Designing a minibinder against the NMDAR2C subunit

The target is listed as the N-methyl-D-aspartate receptor NMDAR2C subunit, from Bacteria, and may be a single domain of it.

Target sequence: MKELGVDELIWRPFFAELEKLYREKHRAYHRLKHIGQFLDHLHKFSPSPSVAMRLAVFFHDAVYNPKSKTNEFDSWLMAKRFISAVCAAGSKQDEQAILSAVEMLIMATASHTEKRIVDSPALSQEELDLFLDCDLLILAAERRAYDRYCRQIRFEYSHISDTDFRAGRGAFLTKFIKEPVLFRTPAISSFADRKARANMARELLRC

Starting binder sequence: NDDDEDNENDAERAIREQKEKIHMFKHDAPTLMQLLKFFGASKAEQDRVQAEHDEVLAELEAELAALQ

Co-folded model of the target and the binder:
Amino acid sequence: MKELGVDELIWRPFFAELEKLYREKHRAYHRLKHIGQFLDHLHKFSPSPSVAMRLAVFFHDAVYNPKSKTNEFDSWLMAKRFISAVCAAGSKQDEQAILSAVEMLIMATASHTEKRIVDSPALSQEELDLFLDCDLLILAAERRAYDRYCRQIRFEYSHISDTDFRAGRGAFLTKFIKEPVLFRTPAISSFADRKARANMARELLRC
Amino acid sequence: NDDDEDNENDAERAIREQKEKIHMFKHDAPTLMQLLKFFGASKAEQDRVQAEHDEVLAELEAELAALQ
């Protein structure tokens, strides 16, 4: 497993800020448990995930305000500041390759259904597909875990009326259910597609 | 019972909220240690962060005990 080897003077402020952000009171699903599960999934399907993929996991939800339209971009900016600080301190990592890969990974989480073609030597299409699939594996969870995820999302959007929430959630689920391909990684798709569609169809009946 | 859940008083709510806080705090540690390892933190640095985390947890548990 490849580590960054960062001086404590560099990583400590970012570690403290990530801990603070991921523990914000408005978060229920988008907390450290989600990050840990994401890493576990990534490691399971890629035994040696890249530095860029692991950075993107830790940072991709660092900024999460349900009322904001720029969460992914602001999360990317925080990751960019960290990568720049590490590389200025003499890291052996290729800064431009890591920046390019992390930007593509984090920004892709803004819309998992958008078709994206990787055109960079810094990130493979397989890596992007796996990253997005792992981010969505909660959809294929066992029924009790899926239902808890649903309650956690409802909590995060507690500022939205029940009527508006059901309409928005229903639109989201309808869009995903209509996709011919939910998971792009074959090892994931083989079990997760059917489970996720069952969960989403069941939830949609409540919307 | 559902009626008792709806009749939660301030003291009972404080206890429930503190228990939830402790639960979430305890389950954050594995992911925080994964981040430290990823940063390349030394064993000594990891032990210091773990000790800091454990100290905060002990404070949260003491606050819970004081509420009960």
């Amino acid at each position: 497993m490849k580590e960054l080897g960062v001086d404590e003077l560099i990583w400590r402020p970012f570690f403290a800020e990530l801990e603070k952000l991921y523990r914000e009171k408005h978060r229920a699903y988008h907390r450290l448990k989600h990050i840990g599960q994401f890493l576990d999934h990534l490691h399971k399907f890629s035994p040696s995930p890249s530095v860029a993929m692991r950075l993107a996991v830790f940072f991709h939800d660092a900024v999460y305000n349900p009322k904001s339209k720029t969460n992914e971009f602001d999360s990317w900016l925080m990751a960019k500041r960290f990568i720049s600080a590490v590389c200025a301190a003499g890291s052996k990592q290729d800064e431009q390759a890591i920046l390019s890969a992390v930007e593509m990974l984090i920004m892709a989480t803004a819309s998992h259904t958008e078709k994206r073609i990787v055109d960079s030597p810094a990130l493979s299409q397989e890596e992007l597909d796996l990253f997005l699939d792992c981010d969505l594996l909660i959809l294929a969870a066992e029924r009790r875990a899926y239902d808890r995820y649903c309650r956690q999302i409802r909590f995060e959007y507690s500022h939205i009326s029940d009527t508006d929430f059901r309409a928005g959630r229903g639109a989201f689920l309808t869009k995903f259910i209509k996709e011919p391909v939910l998971f792009r990684t074959p090892a994931i798709s083989s079990f997760a597609d059917r489970k996720a569609r069952a969960n989403m169809a069941r939830e949609l009946l409540r919307c | 019972n559902d009626d008792d859940e709806d009749n939660e008083n301030d003291a009972e709510r404080a206890i429930r909220e503190q228990k939830e806080k402790i639960h979430m705090f305890k389950h954050d540690a594995p992911t925080l240690m994964q981040l430290l390892k990823f940063f390349g933190a030394s064993k000594a640095e990891q032990d210091r962060v773990q000790a800091e985390h454990d100290e905060v947890l002990a404070e949260l548990e003491a606050e819970l005990a004081a509420l009960q």

All structures and effects here come from comparing computationally predicted complexes, and none is measured.

The first variant changes the binder's F to D at position 39, in its first helix, and predicted affinity falls sharply. F39 rests against target W11, F15 and F82, while its backbone hydrogen bonds to target G5 and V6. With aspartate, the binder cannot be placed reliably, probably because a small charged group suits this aromatic patch poorly.

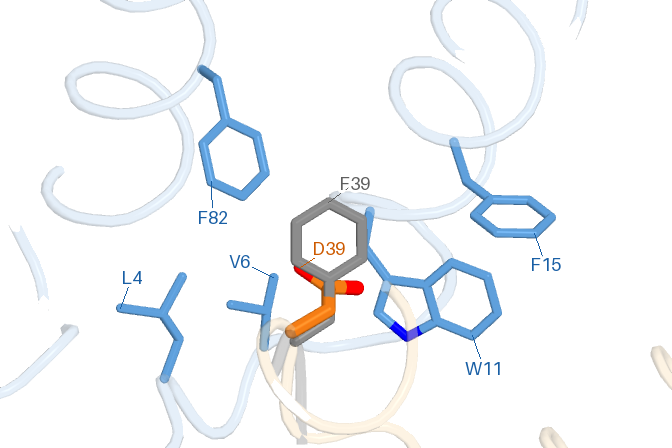
F to D at position 39, overlaid on the parent pose, with the old side chain gray, the new one orange and target residues, including W11, F15 and F82, blue. The close-ups each come from a single predicted structure, whose polar contacts are dashed; the text follows the consensus of the predictions, so the two can differ.

The next variant combines D to E at position 28, T to G at 31, A to R at 41 and R to K at 48. Predicted affinity falls steeply. The binder shifts, its residue 28 trades a salt bridge with target R23 for one with target R31, and residue 48 loses its bridge to target E8. Glycine gives up most of threonine's contact with target L32, I35 and G36 and may loosen the helix, though no mutation is tested separately.

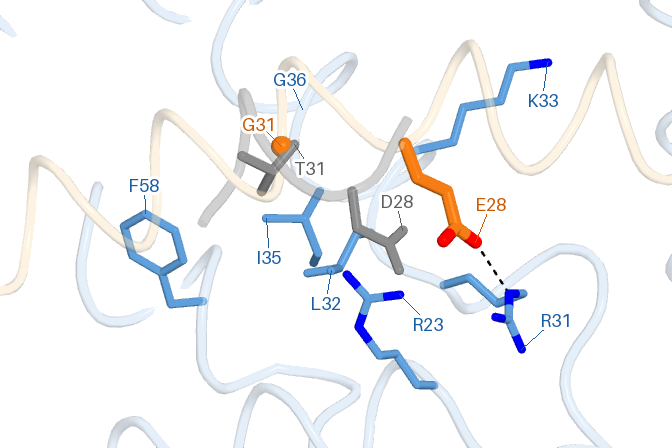
D to E at position 28 and T to G at 31, near target R23, R31, L32 and G36.

With L to I at position 36, A to E at 41 and V to A at 49, predicted affinity drops far below that of the parent sequence. The original residues lie against or near target W11 and F15, and the variant has no dependable binding position. Reshaping this nonpolar cover while adding a charge may be responsible.

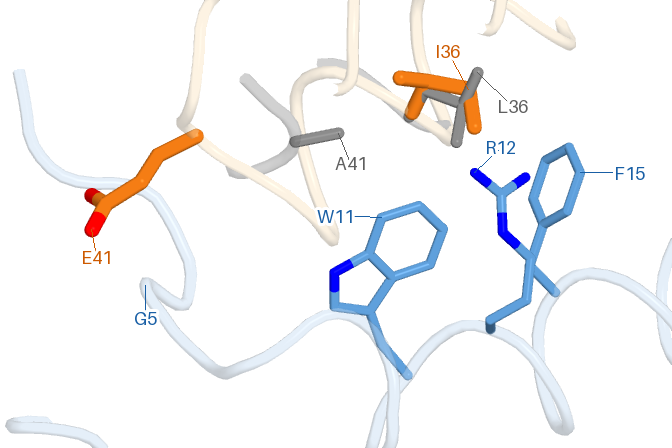
A to E at position 41 and L to I at 36, beside target W11, R12 and F15.

Changing L to V at position 35, F to L at 38, F to R at 39 and E to Q at 52 lowers predicted affinity. The binder docks differently: V35 and R39 meet target V86, and L38 meets target D94 and I98. The altered helix face presumably no longer matches the hydrophobic site around target F15 and F58.

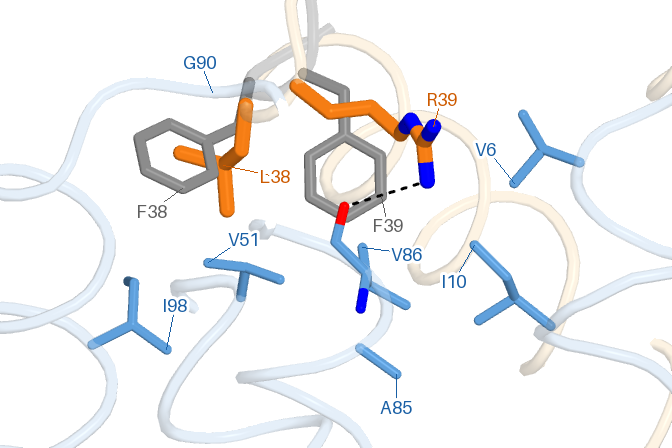
F to L at position 38 and F to R at 39, with the parent overlaid on the new pose near target V6, V86 and I98.

A lone mutation, A to W at position 41 in the loop between the helices, brings a large fall in predicted affinity. Alanine touches target W11, and tryptophan also reaches target R12 and F15. However, binder F25, L32 and L36 lose contacts, suggesting that the bulky ring unseats the first helix.

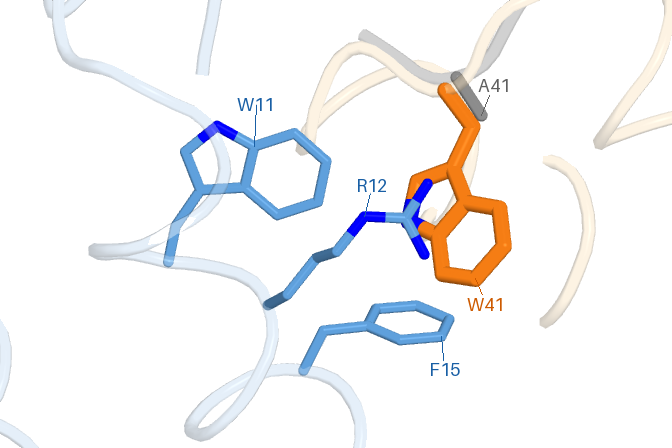
A to W at position 41, with the parent overlaid on the new pose beside target W11, R12 and F15.

Another variant carries M to F at position 24, Q to V at 34, L to Q at 35 and F to Y at 39. Predicted affinity falls heavily, and no trustworthy complex emerges. In the parent, L35 nestles among target F15, L18 and F58. Burying a polar amide there and a hydroxyl at position 39 could both be costly.

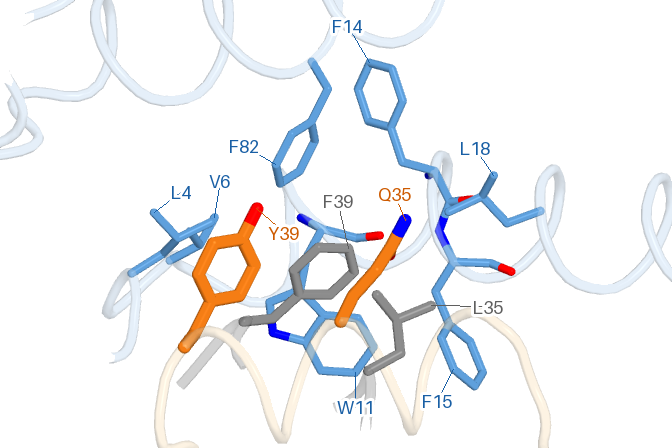
F to Y at position 39 and L to Q at 35, overlaid on the parent pose near target W11, F15, L18 and F82.

Mutating P to R at position 30 raises predicted affinity. Proline makes no lasting target contact, whereas arginine forms a salt bridge with target D40. Removing proline may also steady the first helix. The gain comes despite binder F25 and D28 losing interactions with target R23, and this variant becomes the parent sequence.

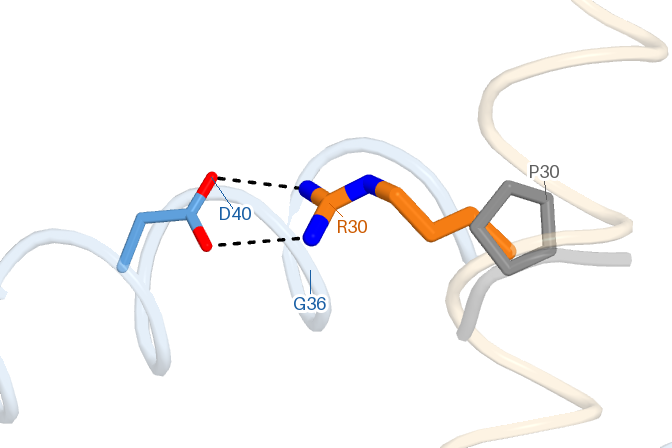
P to R at position 30, with target G36 and D40.

After F to L at position 38, F to I at 39 and E to A at 45, predicted affinity holds about level. L38 still meets target R54, L55 and F58, and I39 still meets target W11 and F82, so aliphatic groups appear able to replace the rings here. Salt bridges are both lost and gained, and the parent is kept.

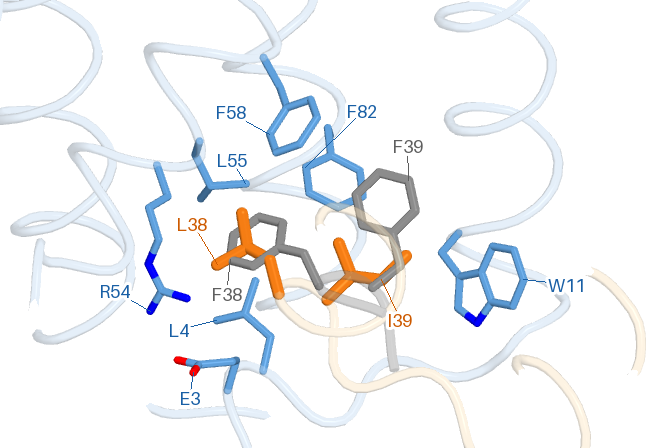
F to L at position 38 and F to I at 39, among target W11, L55, F58 and F82.

Switching R to E at position 48, in the second helix, leaves predicted affinity essentially unchanged. A positive charge near target R12 disappears, but the glutamate only grazes that arginine, and binder E45 loses its salt bridge to it. These effects may cancel, and the variant is set aside.

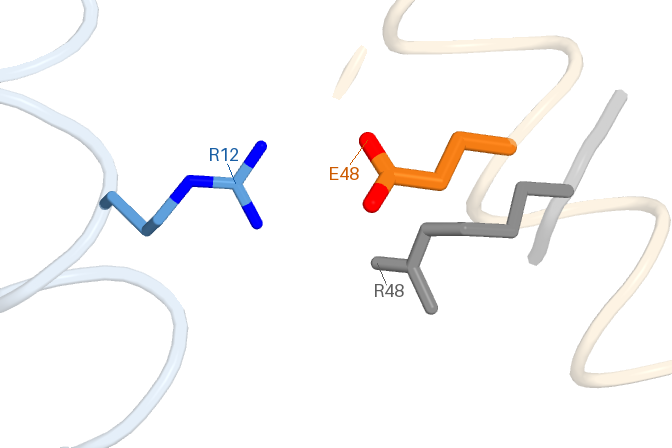
R to E at position 48, beside target R12.

The next variant has D to A at position 2, H to Q at 23, L to F at 35 and E to I at 45. Its predicted affinity falls. F35 keeps leucine's neighbors and adds target I35, but Q23 lacks histidine's hydrogen bond to target K33, and I45 cannot bridge to target R12. These polar losses, or crowding by the ring, could explain the decline.

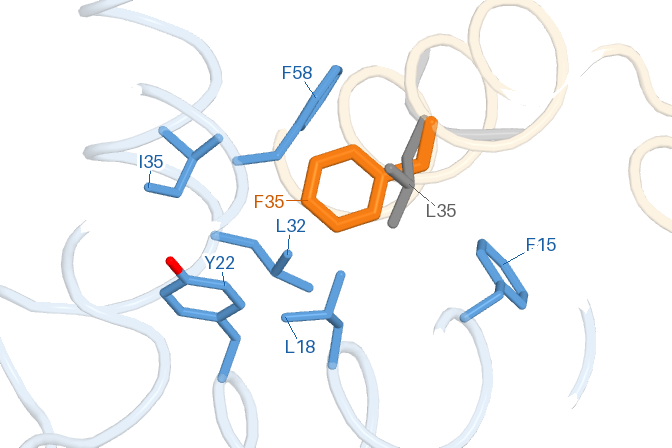
L to F at position 35, among target F15, L18, I35 and F58.

Together, Q to M at position 34, E to S at 45, R to E at 48 and E to R at 52 lift predicted affinity. M34 offers target L39 a more hydrophobic partner, S45 lies against target W11, and R52 has no stable contact. E48 now takes over the salt bridge to target R12. Since that mutation is neutral alone, any benefit from it may depend on removing the competing E45. All four enter the parent sequence.

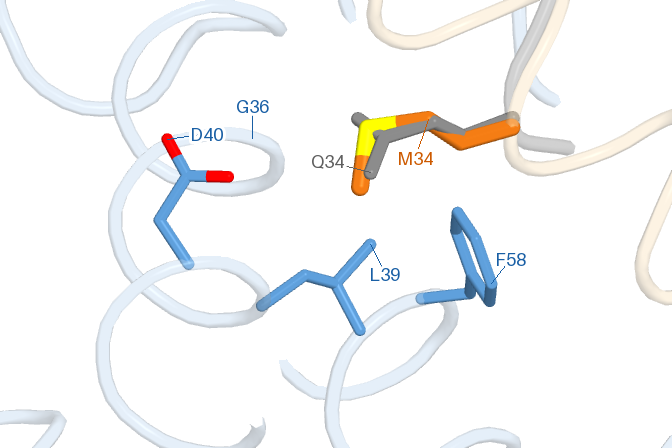
Q to M at position 34, near target G36, L39, D40 and F58.

With T to V at position 31, predicted affinity hardly moves. The similarly shaped valine still fits against target L32, I35 and G36 but cannot hydrogen bond to the backbone of target L32. Shape may therefore matter more here than that bond. Threonine stays.

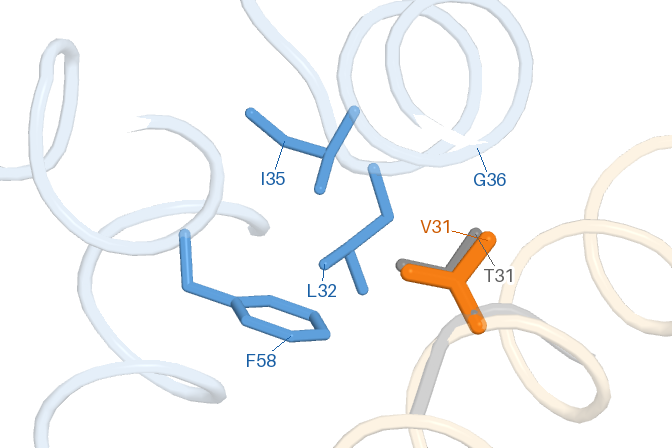
T to V at position 31, against target L32, I35 and G36.

Changing Q to R at position 50 makes no appreciable difference to predicted affinity. Neither side chain engages the target from this spot on the second helix. A salt bridge appears elsewhere, between binder D2 and target R151, without evident benefit, and the parent is retained.

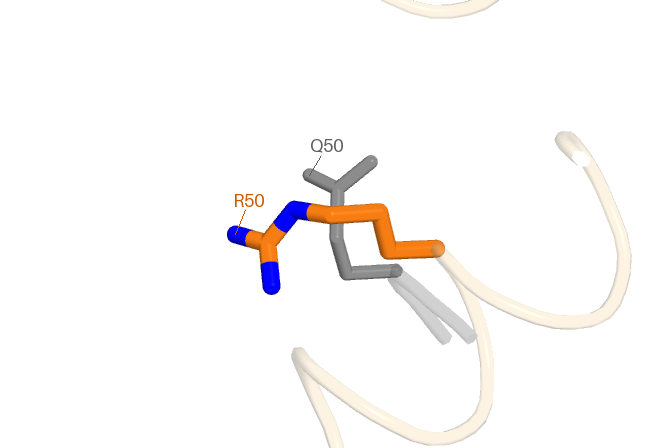
Q to R at position 50, with no target residue close enough to draw.

Combining E to R at position 20, F to Q at 38 and F to M at 39 sends predicted affinity sharply down. Position 20 remains out of contact. Q38 hydrogen bonds to target R54 and M39 stays in the aromatic patch, but the backbone bonds to target L4, G5 and V6 vanish, as does binder D28's bridge to target R31. Because an earlier variant tolerates leucine at 38, glutamine's polarity beside target L55 and F58 is a plausible contributor.

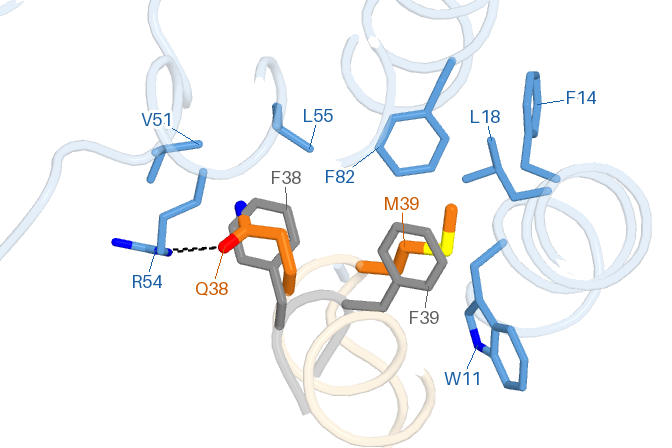
F to Q at position 38 and F to M at 39, near target W11, R54, L55 and F82.

For F to M at position 25, D to Q at 54 and V to E at 56, predicted affinity rises. Residue 25 still only brushes target R23, and residue 54 has no target partner. E56, unlike valine, forms a salt bridge with target R23, despite lying near the like-charged target E19, to which binder H53 gains a hydrogen bond. Better anchoring of the second helix is a likely explanation, though the mutations are not separated. All three are carried forward.

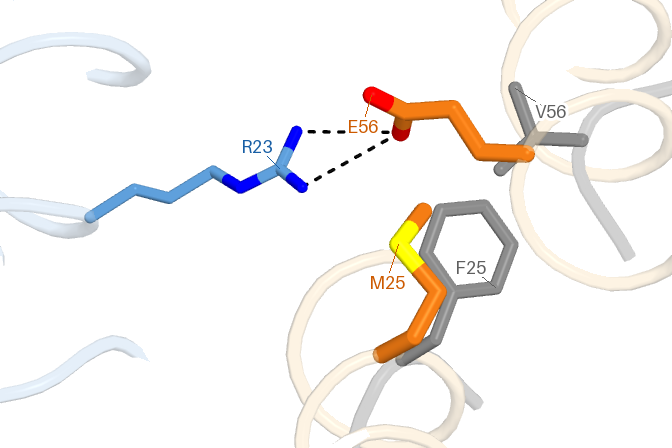
V to E at position 56 and F to M at 25, with target R23.

A change of L to M at position 36 keeps predicted affinity about where it is. Methionine, also flexible and nonpolar, covers target W11 and F15 as leucine does. The parent keeps leucine.

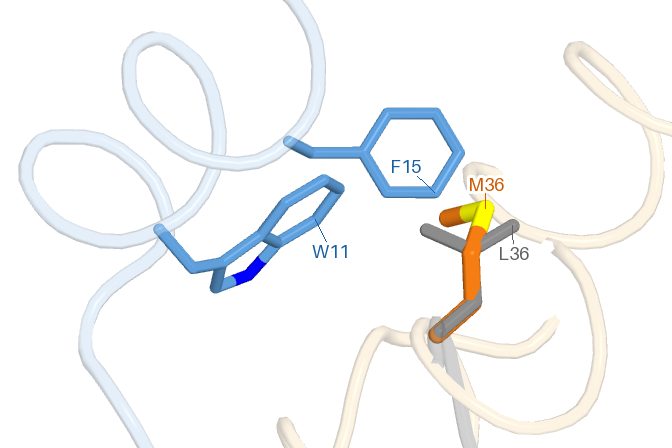
L to M at position 36, against target W11 and F15.

With D to E at position 3, L to P at 35 and E to D at 56, predicted affinity falls a long way. No reliable bound arrangement is found. Proline probably disrupts the helix where L35 meets target F15, L18 and F58, although the other mutations could disturb salt bridges to target R151 and R23.

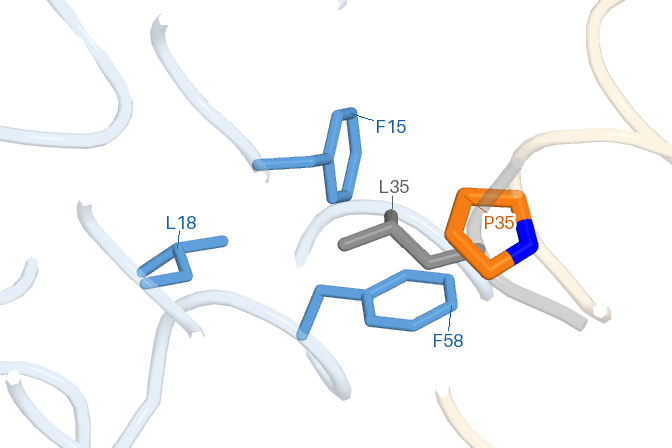
L to P at position 35, near target F15, L18 and F58.

The best design overall carries M25, R30, M34, S45, E48, R52, Q54 and E56. Its interface is modelled with confidence, and its predicted affinity is far above that of the starting binder.

Final binder sequence: NDDDEDNENDAERAIREQKEKIHMMKHDARTLMMLLKFFGASKASQDEVQARHQEELAELEAELAALQ

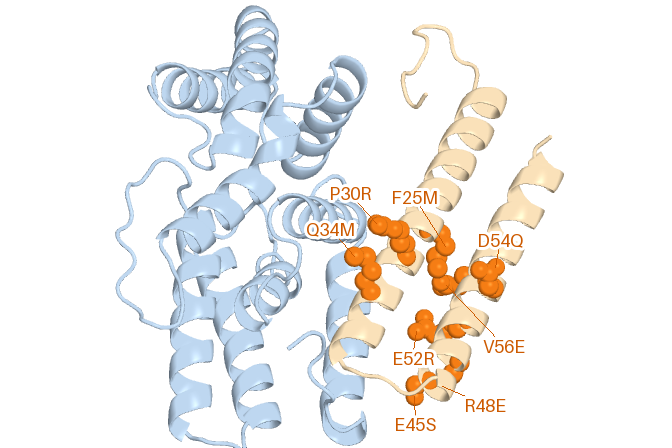
The final complex, with the target pale blue, the binder pale orange and side chains that differ from the start as orange spheres.

The predictions favor a hydrophobic helix face, with binder L32, L35, L36, F38 and F39 covering target W11, F15, L18, L55, F58 and F82, and the backbone at 38 and 39 bonding to the target loop from L4 to V6. Methionine is tolerated at 36, as are leucine at 38 and isoleucine at 39 alongside alanine at 45. Position 31 suits threonine or valine, and position 41 a small residue such as alanine.

Around this core, they favor complementary charges: binder D28 facing target R23 and R31, binder R30 facing target D40, binder E48 facing target R12 and binder E56 facing target R23. In the final model, binder R52 also pairs with target E19, and binder M34 covers target L39. Only R30 shows a gain in isolation. The changes to avoid, judged mostly from combined mutations, are polar or charged side chains at 35, 38 and 39, bulk at 41, and glycine or proline within the binding helix.